Student: The target is a kinase from Sporocytophaga, possibly just one domain of it: MVIIVSGLPGSGKSFFAEKLSKLIKAKYLSSDIIRKELISNPTYSKEEKEAVYEEMKIRLNSLLSEKTDVILDATFFKDELRKSFCKECAQHKTNCKIIIISASEEDIKHRVSSQRAFSDADYSVYLKMKEQFELPETEFLELDSSKTDINLMLFKAVEYIK

The starting nanobody is: QVQLVESGGGLVQAGGSLRLSCAASGFTSSFSLMHWYRQAPGKEREWVAAISLSDSSTHYADSVKGRFTISRDNAKNTVYLQMNSLKPEDTAVYYCNVEEHRRYNKSYNYWGQGTQVTVSA

Modelled complex:
Amino acid sequence: MVIIVSGLPGSGKSFFAEKLSKLIKAKYLSSDIIRKELISNPTYSKEEKEAVYEEMKIRLNSLLSEKTDVILDATFFKDELRKSFCKECAQHKTNCKIIIISASEEDIKHRVSSQRAFSDADYSVYLKMKEQFELPETEFLELDSSKTDINLMLFKAVEYIK
Amino acid sequence: QVQLVESGGGLVQAGGSLRLSCAASGFTSSFSLMHWYRQAPGKEREWVAAISLSDSSTHYADSVKGRFTISRDNAKNTVYLQMNSLKPEDTAVYYCNVEEHRRYNKSYNYWGQGTQVTVSA
């Protein structure tokens, strides 16, 4: 089974995705980790994002041949991109599930402003991505990290993937 | 239609125990999780425990792990919350909740009216 964990920066997506991967013993693929491995000086350009997702898809295909459960951690803000990854899963007769992590704007502002690695440009990037974020046309689970205890989020995720 | 009726609340001294019950009716196969939530005076409602209607697996908030146990009696269509080693901080109105997963990525929550638990020092 492959689980796409999608969400905007500051949503708590990566924290949730890492905990879920440990809970279900799935392989963890992160766009942030892949970007760091491929690119010395990230610009977050369209071409760079495409290269990162293409590398993620290559690694996913290798894991799919091993029949390994996989968690994909990235923004995945365009539904066409999520669909392309689910198509790879279908070619390997593997289920593809989508979980979207959200948070209130107030919590996101607080989390972003309290991070020394974040700048005004990072918050500006967040706002632009929020405007462009597309909901899936297919079934998905949405979890609100502002309203929901992490253990309940994990429990709901486990129920969803059963 | 879904009906949830809580009972078993009361006054207990710290270190004591109570067992809450939630009598449920009107469920269909789209119902997935039953929960206990609580709301202390002046605070937001918080999640306490959940049980899966499919396999009876359970999860708990960190604040109650090891002290509270959620369980289910399918024959009586009842969910329980066994509360041991109660603390004054556990004082709240306790609510039973059931979650229904509908098509088109909608989740609906149904609530009981609540039962008061008061833990004296």

Tutor: The structures and binding effects we discuss are all computed, and would need testing in the laboratory.

Student: Numbering sequentially along the nanobody, what does S57D in CDR2 do?

Tutor: Predicted affinity is about unchanged. The binder's Ser57 only grazes target Phe155, Glu159 and Lys162. Aspartate packs against Phe155 and forms a salt bridge with Lys162, but also puts a negative charge beside Glu159, and framework contacts with target Asn151 are lost. Gains and losses may cancel, and the starting design stays.

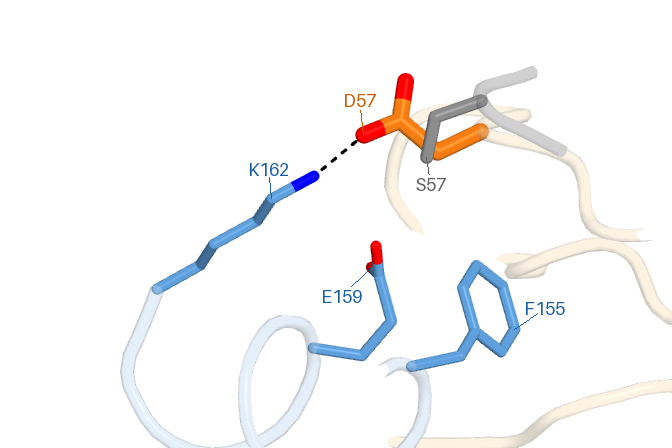
S57D near target Phe155, Glu159 and Lys162, with the old side chain gray, the new one orange and target residues blue. Here and below, any dashes link polar atoms that lie close in one sampled model; some don't hold up in repeat predictions, and the text doesn't count them.

Student: What about A50V+S54R+T58D+E99I, across CDR2 and CDR3?

Tutor: Predicted affinity decreases sharply, and no reliable complex emerges. Originally, the binder's Ala50 rests on target Phe155, Ser54 and Thr58 hardly reach the target, and Glu99 pairs with target Lys156. Isoleucine cannot make that salt bridge, but four simultaneous substitutions leave the cause open.

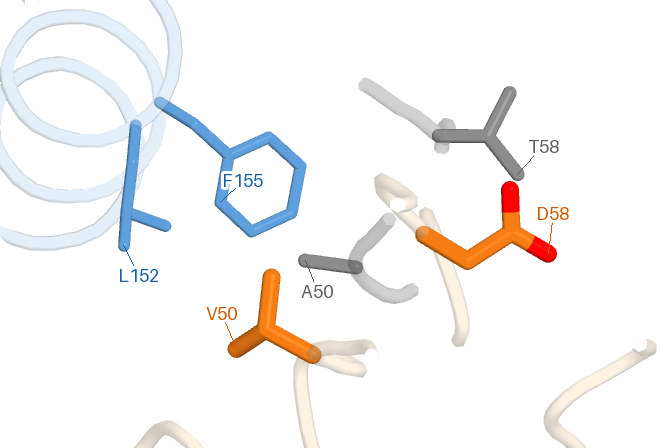
A50V and T58D beside target Leu152 and Phe155.

Student: And L33V+A50T+S54N+N105D, touching all three CDRs?

Tutor: This also brings a large decrease in predicted affinity, with no trustworthy pose. In the starting design, binder Leu33 lies against target Phe155 and Glu159, Ala50 against Phe155, and Asn105 against Phe140. A shorter or more polar side chain might cover those rings less well, though none is tested separately.

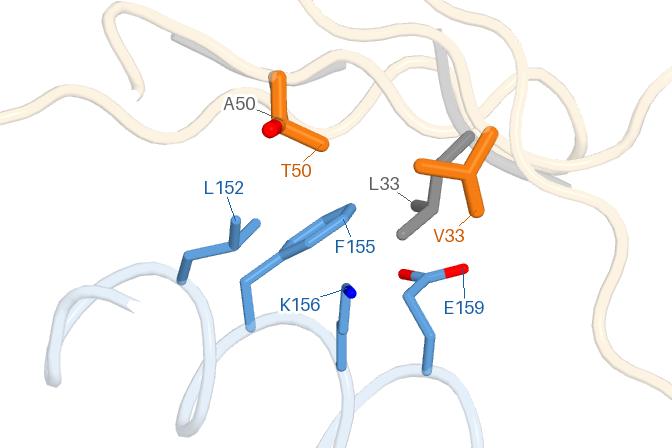
L33V and A50T near target Leu152, Phe155, Lys156 and Glu159.

Student: How does S52K fare alone, in CDR2?

Tutor: Predicted affinity decreases steeply, and the binder has no dependable placement. Its Ser52 sits against target Phe155 and hydrogen-bonds to Glu159. Lysine would complement the glutamate's charge, but is probably too long for a spot where a small hydroxyl fits. We keep the starting design.

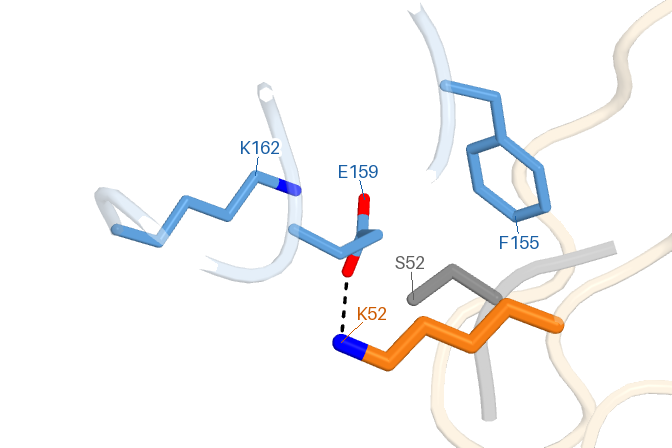
S52K beside target Phe155, Glu159 and Lys162.

Student: What happens with L33F+K106R, in CDR1 and CDR3?

Tutor: Predicted affinity increases greatly. Binder Phe33 keeps leucine's contacts with target Phe155 and Glu159 and adds Lys156, its broad ring covering more of that helix. Where Lys106 had no lasting contact, Arg106 lies against target Leu135, Phe140 and Glu142, forming a salt bridge with the last. Binder Phe31 also settles onto Glu159 and Tyr160, while Trp47 and Ala50 lose some packing. Either substitution could contribute, and both enter the best design so far.

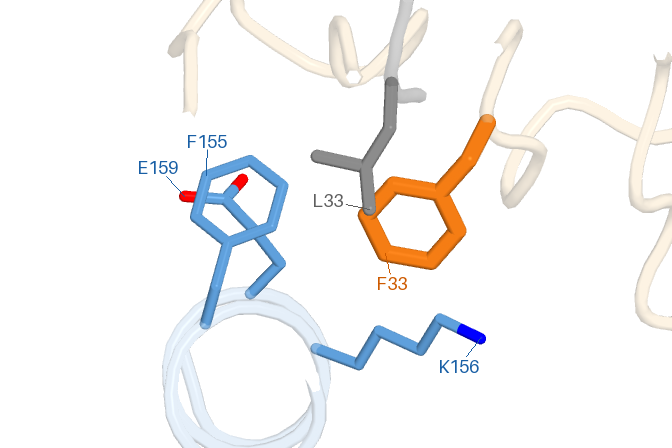
L33F against target Phe155, Lys156 and Glu159.

Student: From there, what does F33M+Y104F give?

Tutor: A decrease in predicted affinity. Binder Met33 touches the same residues as the ring did, but the pose shifts and Phe31 leaves target Glu159 and Tyr160. In CDR3, Phe104 lacks tyrosine's hydroxyl and loses its contact with target Thr138. A rigid ring at 33 may hold the binder better, although the pair does not isolate that. Neither is kept.

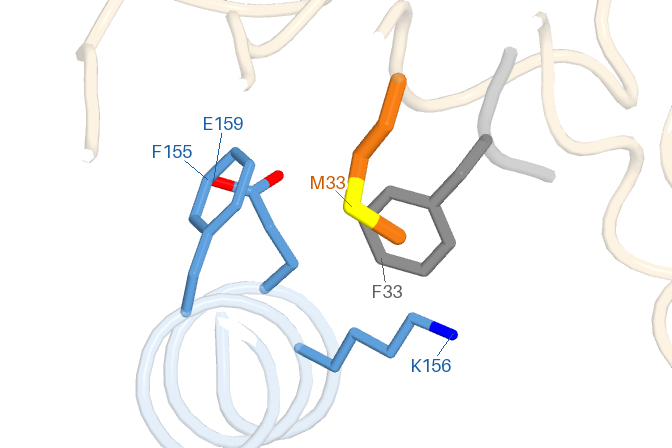
F33M next to target Phe155, Lys156 and Glu159.

Student: What is the result of F31Y+F33Y+S52R+H101Q?

Tutor: Predicted affinity decreases markedly, without a credible pose. The variant adds hydroxyls to both CDR1 rings that pack on the target helix, and replaces CDR3's His101, which touches target Leu141. It also puts a long cation at binder position 52. That echoes S52K and makes arginine a suspect, though the others may share the blame.

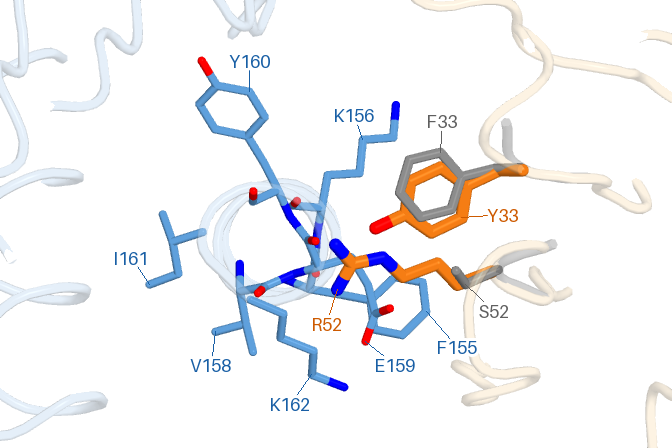
F33Y and S52R laid onto the earlier design's pose, near target residues including Phe155, Glu159, Tyr160 and Lys162.

Student: How about D55S, in CDR2?

Tutor: Here predicted affinity increases. Binder Asp55 forms a salt bridge with target Lys162 but sits close to the like-charged Glu159. Serine gives up the bridge and hydrogen-bonds to Glu159 instead. Replacing repulsion with a hydrogen bond apparently outweighs the lost charge pair, and this becomes the best design so far.

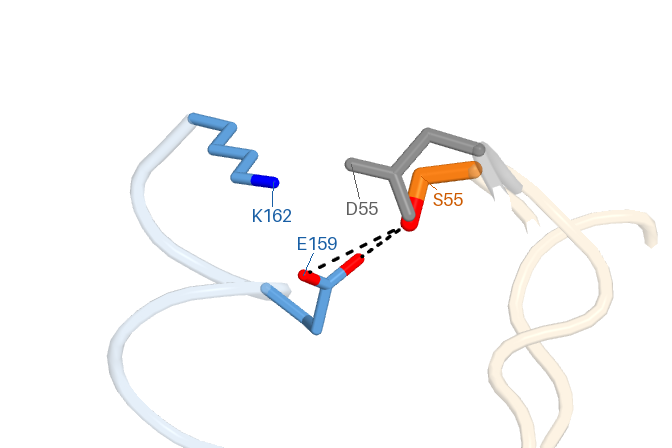
D55S near target Glu159 and Lys162.

Student: What does A50V+Y104W add to it?

Tutor: Predicted affinity hardly moves. Valine turns binder Ala50's glancing contact with target Leu152 and Phe155 into packing, while Trp104 meets target Glu137 and Thr138 just as tyrosine does. The extra bulk seems tolerated without clear benefit, so neither is carried forward.

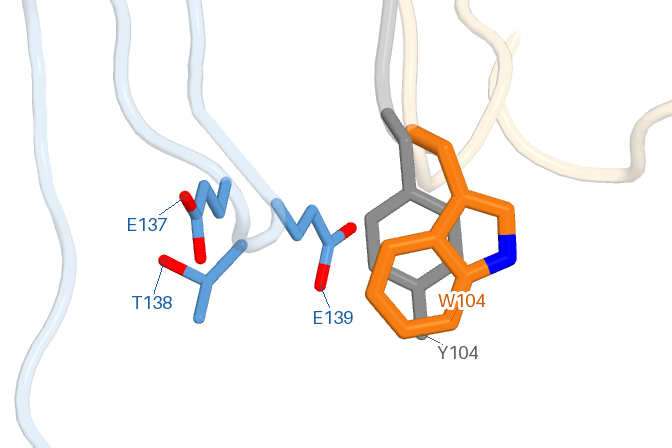
Y104W beside target Glu137, Thr138 and Glu139.

Student: And F31S+F33Y+E99Y+R103G, in CDR1 and CDR3?

Tutor: The decrease in predicted affinity is large, and the pose is uncertain. The binder gives up the Phe31 ring that lies on target Glu159 and Tyr160, the Glu99 charge that pairs with Lys156, and the Arg103 side chain that touches Glu139. Any of these losses could matter, as could the new hydroxyl at 33.

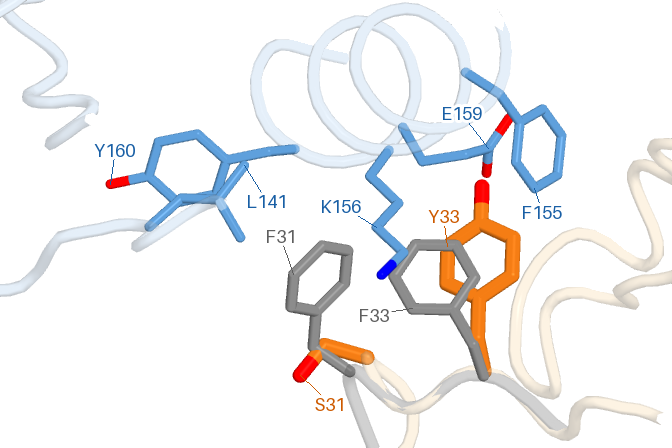
F33Y and F31S laid onto the earlier design's pose, near target Leu141, Phe155, Lys156, Glu159 and Tyr160.

Student: What does S52I do on its own?

Tutor: It decreases predicted affinity substantially. Isoleucine still packs against target Glu159 but cannot supply serine's hydrogen bond, and it sets a branched, nonpolar group against a carboxylate. Together with the lysine result, this suggests that binder position 52 needs to be both small and able to hydrogen-bond.

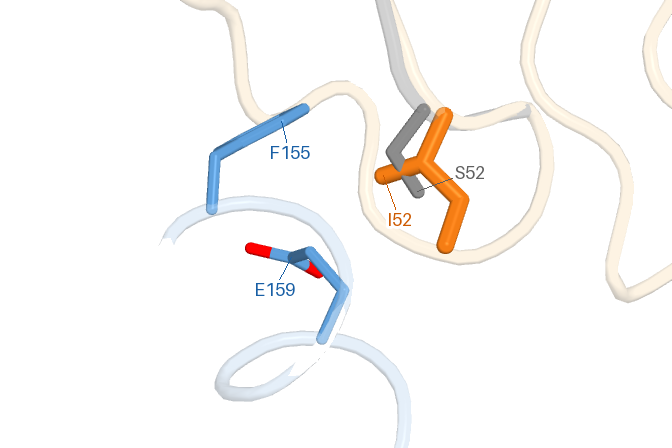
S52I beside target Phe155 and Glu159.

Student: What about H35T, at the end of CDR1?

Tutor: Predicted affinity decreases. Binder His35 only brushes target Lys156, and threonine only brushes Leu152, so direct contacts explain little. Nearby, binder Ala50 gains packing on Phe155, but His59 loses it on Leu152 and Glu99 on Lys156. The histidine may support its neighbours, and it stays.

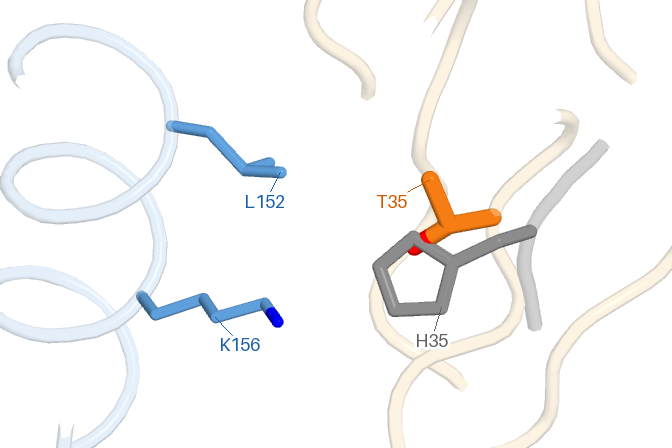
H35T near target Leu152 and Lys156.

Student: How does Y104R compare, in CDR3?

Tutor: Predicted affinity is essentially the same. Binder Tyr104 rests on target Glu137 and Thr138, whereas arginine keeps only Glu137, with no salt bridge despite the opposite charges. The position seems fairly permissive, and tyrosine remains.

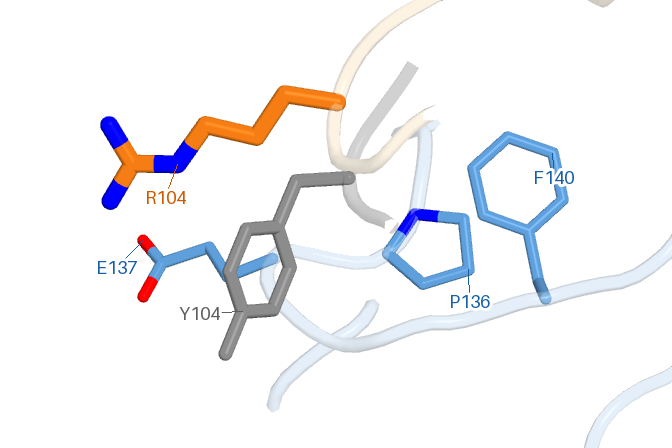
Y104R near target Pro136, Glu137 and Phe140, with the old binder laid onto the new pose.

Student: What comes of S57N+H59I+N105G+Y108I, in CDR2 and CDR3?

Tutor: An increase in predicted affinity. Binder Asn57 preserves the packing on target Phe155 and the hydrogen bond to Glu159 that serine now makes. Ile59 meets target Asn151, Leu152 and Phe155 as histidine did, perhaps suiting that largely nonpolar patch better. Positions 105 and 108 have little or no contact before or after. Meanwhile, binder His101 gains packing and a hydrogen bond with target Glu139, and Glu99 loses packing on Lys156. No single substitution can be credited, and all four join the best design so far.

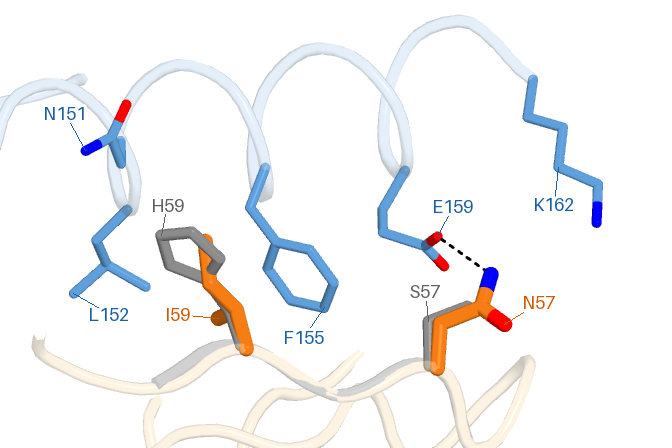
H59I and S57N near target Asn151, Leu152, Phe155, Glu159 and Lys162.

Student: And S52L+G105W?

Tutor: Predicted affinity decreases. Binder Leu52 packs on target Glu159 without serine's hydrogen bond, and Trp105 scarcely reaches Phe140, just like glycine. Binder Ser55 and Phe33 also lose their hold on Glu159, and His101 its hydrogen bond to Glu139. This fits the other results at 52, though tryptophan may contribute. Neither is kept.

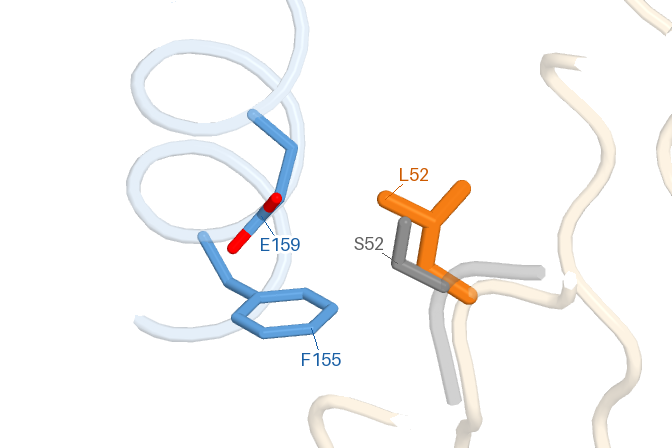
S52L beside target Phe155 and Glu159.

Student: Which design comes out best overall?

Tutor: The one carrying L33F+D55S+S57N+H59I+N105G+K106R+Y108I. Its predicted affinity is far above that of the start, and its interface is modelled with confidence.

Its sequence is: QVQLVESGGGLVQAGGSLRLSCAASGFTSSFSFMHWYRQAPGKEREWVAAISLSSSNTIYADSVKGRFTISRDNAKNTVYLQMNSLKPEDTAVYYCNVEEHRRYGRSINYWGQGTQVTVSA

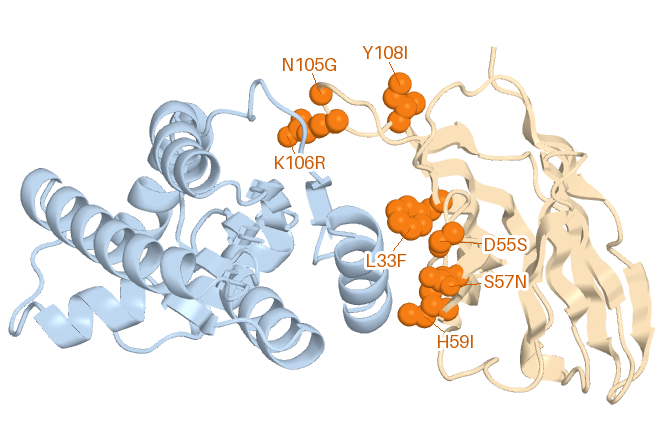
The final complex, with the target pale blue, the binder pale orange and side chains that differ from the start as orange spheres.

Student: So what does this target want from a binder?

Tutor: The predictions favor aromatic and nonpolar cover along the target helix from Asn151 to Tyr160: binder Phe31 on Tyr160, Phe33 on Phe155 and Lys156, and Trp47 and Ile59 on Leu152, with His35 retained alongside. Target Glu159 is best met by small, neutral hydrogen-bond donors, here Ser52, Ser55 and Asn57. In CDR3, the favored design pairs Glu99 with target Lys156, His101 with Glu139, and Arg106 with Glu142 beside Leu135 and Phe140, while position 104 accepts several large side chains.

The predictions argue against long or hydrophobic residues at binder position 52, a negative charge at 55 beside target Glu159, and shrinking His35 to threonine. Less certainly, since they change only in combinations, the phenylalanines at 31 and 33 and the charge at 99 are best left in place.